Side-chain edits in a minibinder against an EthD domain-containing protein

Target, an EthD domain-containing protein: MSGAQILVLYPRKDGATFNKDYYLATHMPLVKKHWEKHGLSSYKVSELNADGPYTFVVVMQFESYEGFGAAGADPGTKEIMDDVANFSSEAPVLLHGGVIGSG

Starting binder: SARKEKWGALVIDLLALMMEIFSAKSISLKGKEKIKKQLEDVEEELMEYAPEKVKPKFKKAVKDAMEALAKKHELYLKRKAAGEINQ

All structures and outcomes here were predicted by a model rather than measured, and real binding may differ.

1. The edit S23V replaced a serine in the binder's first helix that lay against target Ala91. Predicted affinity rose sharply over the starting design, and this variant became the reference. Val23 touched target Val84, Glu90 and Ala91, while binder Leu15 gained a contact with target Trp35, and binder Asp64 with target Lys78. A compact nonpolar side chain probably filled this site better than serine.

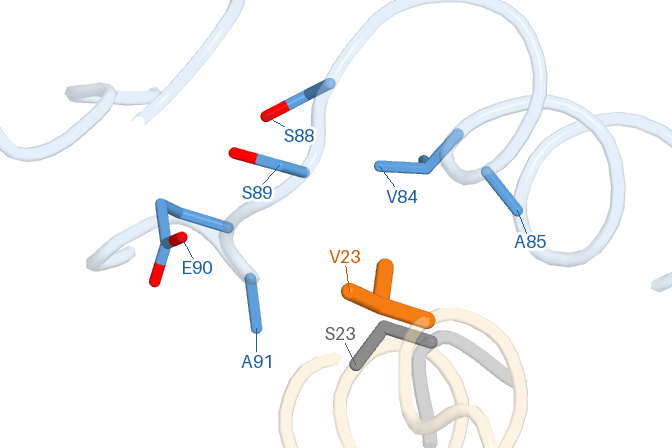
S23V near target Val84, Glu90 and Ala91, with the old side chain gray, the new one orange and target residues blue. Throughout, dashed lines are the polar contacts of just the one model drawn; the text follows the consensus of the predictions, so the two can differ.

2. In the binder's third helix, V54Y changed a valine that touched target Ala73. Predicted affinity rose, and the edit was carried forward. Tyr54 reached target Ala70 as well as Ala73, suggesting that its broad ring covered more of the helical surface formed by these small residues.

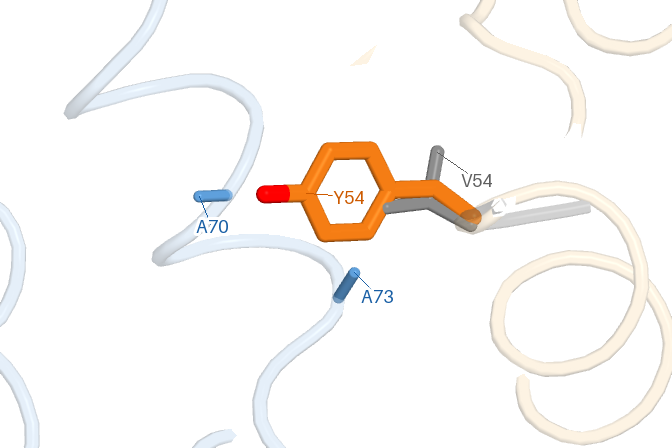
V54Y beside target Ala70 and Ala73.

3. W7A and V23F were made together in the first helix, where binder Trp7 had rested on target Glu66 and Gly69, and Val23 on target Val84, Glu90 and Ala91. Predicted affinity fell steeply, and neither edit was kept. The binder shifted, Ala7 made no stable contact, and Phe23 met target Val84, Ala91 and Pro92. The salt bridge from binder Lys4 to target Glu66 also broke. Loss of the tryptophan, bulk at position 23, or both could have been responsible.

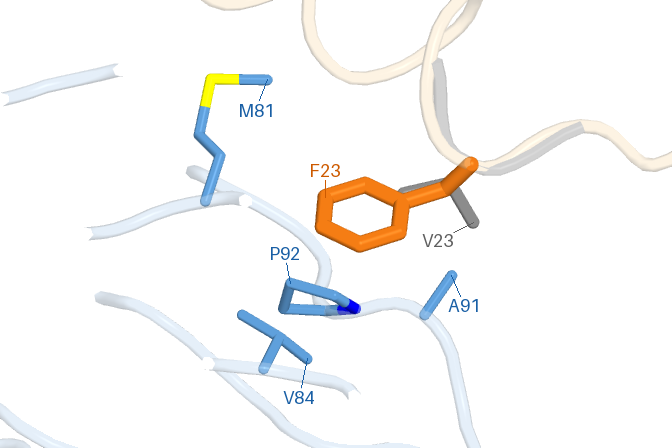
V23F near target Val84, Ala91 and Pro92, with the earlier binder superposed on the variant's pose.

4. This variant paired L15A in the first helix with D64E in the third. Binder Leu15 had contacted target Trp35, Phe68 and Met81, and binder Asp64 had touched target Lys78. A large fall in predicted affinity left the reference in place. Ala15 retained only Met81, whereas Glu64 still reached Lys78. Lost hydrophobic packing was a plausible cause, although neither edit was tested alone.

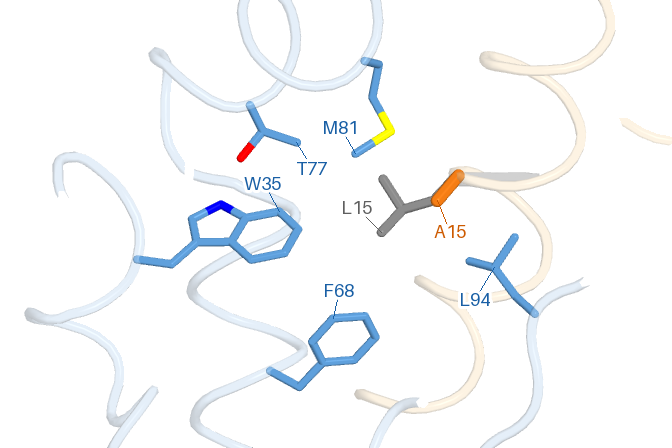
L15A among target Trp35, Phe68 and Met81.

5. V11K altered a first-helix valine next to target Phe68, while Y54I replaced the tyrosine covering target Ala70 and Ala73. Predicted affinity fell far below that of the reference, and both edits were dropped. The binder could not be placed reliably, so its new contacts were unknown. A charge beside a nonpolar surface and the loss of the ring might each have contributed.

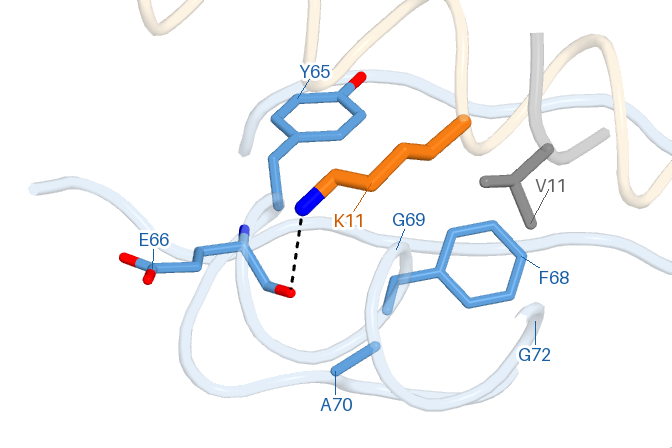
V11K with target Phe68, Gly69 and Gly72.

6. K57W put tryptophan in place of a third-helix lysine that touched target Ala73. Predicted affinity fell, and the lysine stayed. Trp57 kept that contact and added target Pro75, so the contacts alone did not explain the result. The bulky ring may have been awkward to accommodate.

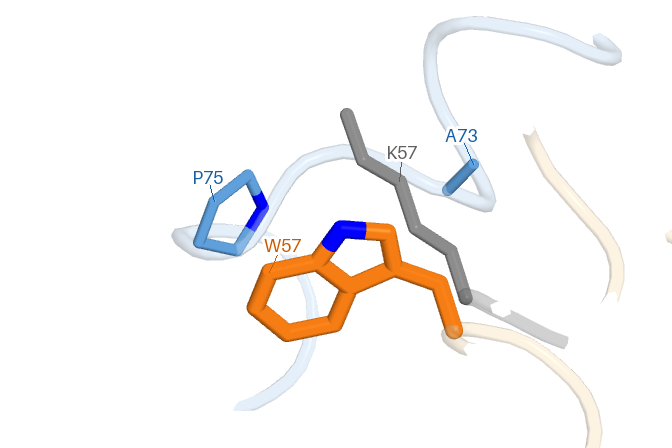
K57W beside target Ala73 and Pro75.

7. K57A shortened the same binder lysine beside target Ala73. Predicted affinity held about level, and the reference was unchanged. Ala57 still touched Ala73, implying that lysine's length and charge contributed little here.

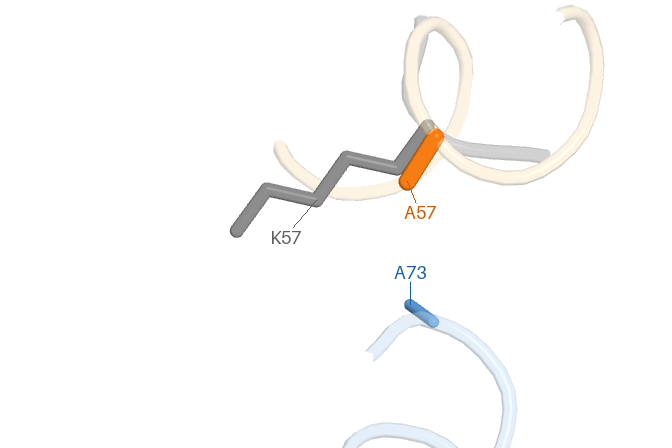
K57A next to target Ala73.

8. Early in the first helix, E5L replaced a glutamate lying against target Tyr65. There was little change in predicted affinity, and the edit was not retained. Leu5 touched the same tyrosine, which seemed to accept a charged or a nonpolar neighbor equally well.

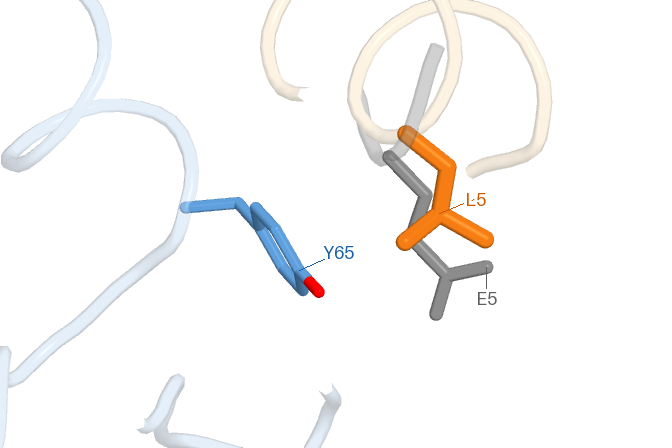
E5L beside target Tyr65.

9. A16L enlarged a first-helix alanine that only grazed target Leu94. The result was a fall in predicted affinity, so alanine remained. Leu16 made fuller contact with Leu94, which by itself did not account for the loss. Leucine may have been too long to fit comfortably.

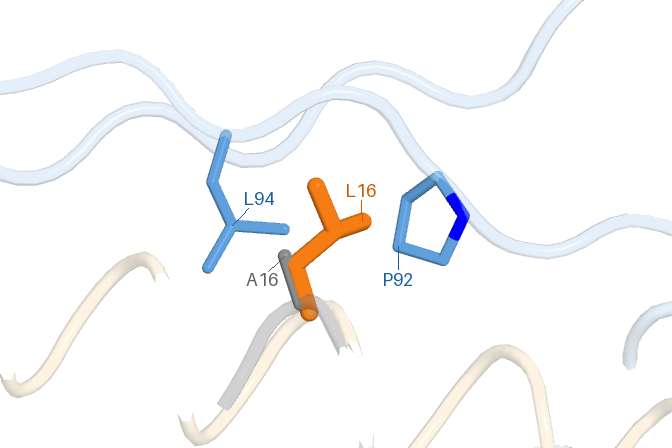
A16L near target Pro92 and Leu94.

10. E20Q removed the charge from a first-helix glutamate in marginal contact with target Ala91. Predicted affinity was essentially unchanged, and the reference stood. Gln20 was just as peripheral, which probably explained why the charge mattered so little.

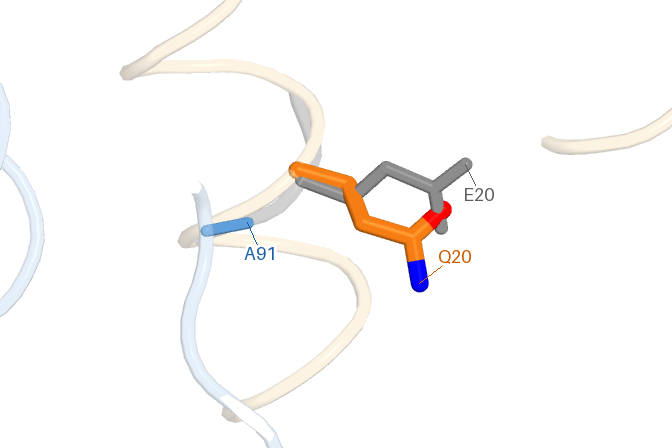
E20Q near target Ala91.

11. K4A trimmed a first-helix lysine that lay against target Glu66 and formed a salt bridge with it. Predicted affinity rose, making this variant the reference. Ala4 merely brushed target Tyr65 and Glu66, so the contacts offered no clear reason for the gain. A salt bridge may fail to repay the cost of desolvating its charges and ordering a flexible side chain.

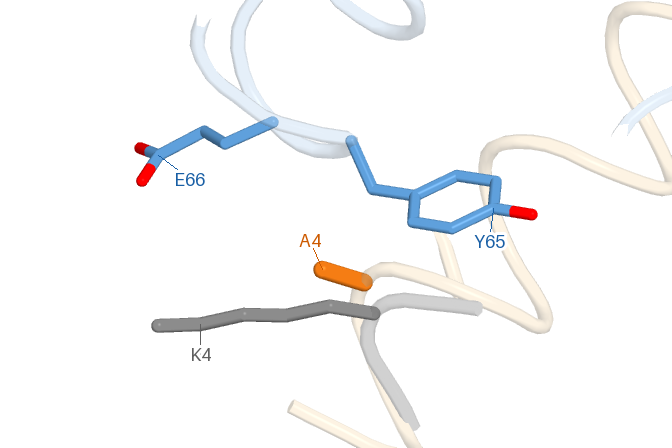
K4A beside target Tyr65 and Glu66.

12. V23Y replaced the binder valine nestled against target Val84, Glu90 and Ala91. Predicted affinity fell sharply, and valine was retained. Tyr23 kept those partners, added target Ser89 and formed hydrogen bonds to the backbone of target Val84 and Ser88. However, binder Leu15 lost target Trp35, binder Met19 lost target Leu94, and binder Phe22 exchanged target Lys78 for Ala85. The large ring apparently made its local bonds at the expense of packing along the helix.

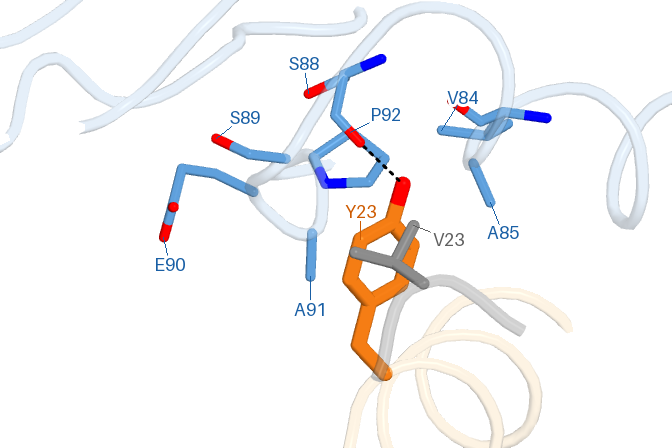
V23Y among target Val84, Ser88, Ser89, Glu90 and Ala91.

13. F22A and K57A were combined. Binder Phe22, in the first helix, had touched target Lys78, Met81 and Asp82, and binder Lys57 had touched target Ala73. Predicted affinity rose, and both edits entered the reference. Ala22 only skimmed target Met81, Asp82 and Ala85, while Ala57 still met Ala73. Because K57A alone had been neutral on an earlier reference, F22A probably supplied the gain, perhaps by removing a large nonpolar ring from beside two charged residues.

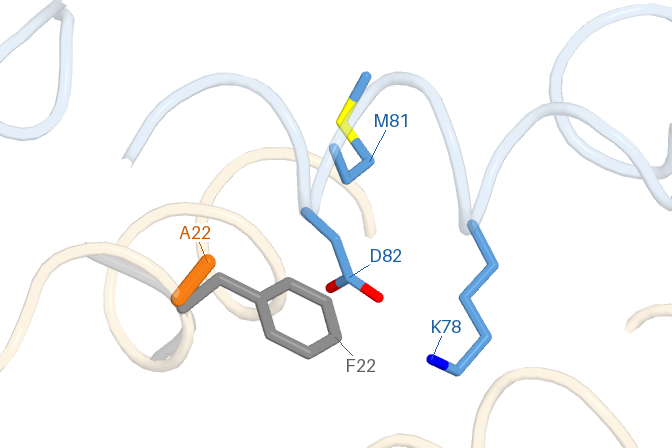
F22A near target Lys78, Met81 and Asp82.

14. I12Y changed a first-helix isoleucine surrounded by target Ile6, Phe68, Leu94 and His96. Predicted affinity fell, and the edit was set aside. Tyr12 had the same partners, but binder Trp7 lost its contact with target Ala70. This largely nonpolar site probably suited isoleucine better than a bigger ring bearing a hydroxyl group.

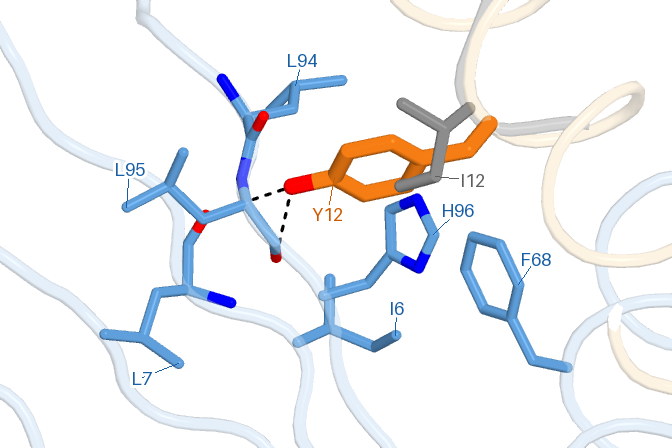
I12Y among target Ile6, Phe68, Leu94 and His96.

15. A16V introduced valine where the binder's alanine lightly touched target Leu94. Predicted affinity scarcely moved, and the reference kept alanine. Val16 made fuller contact with Leu94, as leucine had in variant 9. The position seemed to tolerate a modest increase in size without benefiting from it.

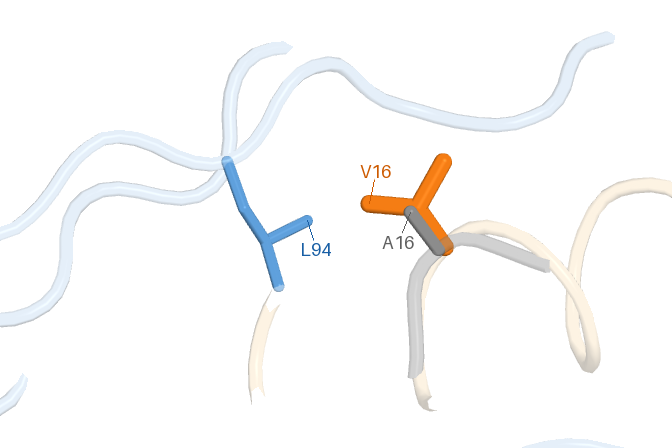
A16V beside target Leu94.

16. A4V enlarged the binder alanine that, in the current reference, rested against target Glu66. Predicted affinity stayed about the same, and the edit was not adopted. Val4 touched both target Tyr65 and Glu66, suggesting that either small, uncharged side chain could serve here.

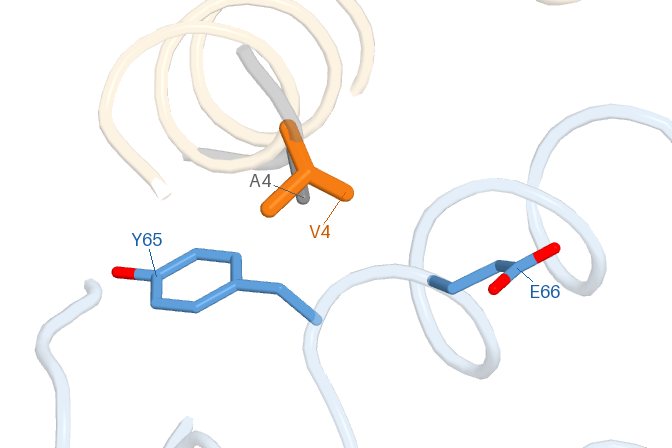
A4V next to target Tyr65 and Glu66.

The best design overall was variant 13, which carried K4A, F22A, S23V, V54Y and K57A. Its predicted affinity was far above that of the starting binder, and its interface was modelled with confidence.

Final binder: SARAEKWGALVIDLLALMMEIAVAKSISLKGKEKIKKQLEDVEEELMEYAPEKYKPAFKKAVKDAMEALAKKHELYLKRKAAGEINQ

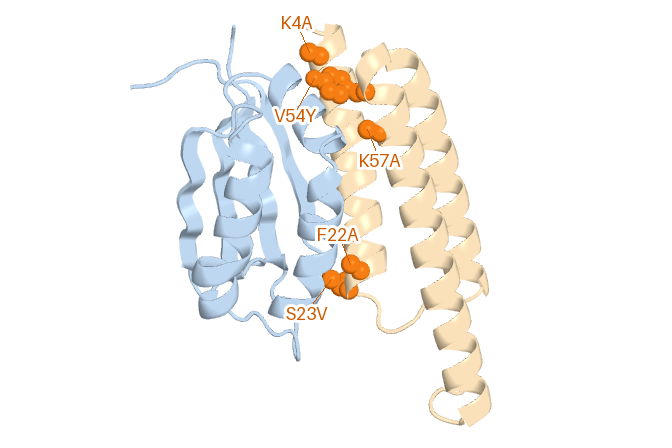
The final complex, with the target pale blue, the binder pale orange and side chains that differ from the start as orange spheres.

Against this target, the predictions favored a nonpolar face on the binder's first helix. Binder Val11, Ile12, Leu15, Met18 and Met19 together covered a surface that included target Ile6, Trp35, Phe68, Met81 and Leu94, and binder Trp7 lay over target Glu66, Gly69 and Ala70. The evidence for keeping Trp7, Val11 and Leu15 came from paired edits, and the two binder methionines were never varied. The clearest preference was for a compact valine at binder position 23, against target Val84, Glu90 and Ala91. On the third helix, tyrosine was favored over valine at position 54, where it joined binder Phe58 in covering the small target residues Ala70, Gly72 and Ala73.

Around this core, the predictions favored alanine or valine at binder position 4 and probably alanine at 22, while alanine sufficed at 16 and 57 and the charges at 5 and 20 appeared dispensable. They disfavored tyrosine at 12 or 23, leucine at 16 and tryptophan at 57, where added bulk lowered predicted affinity even when it brought new contacts.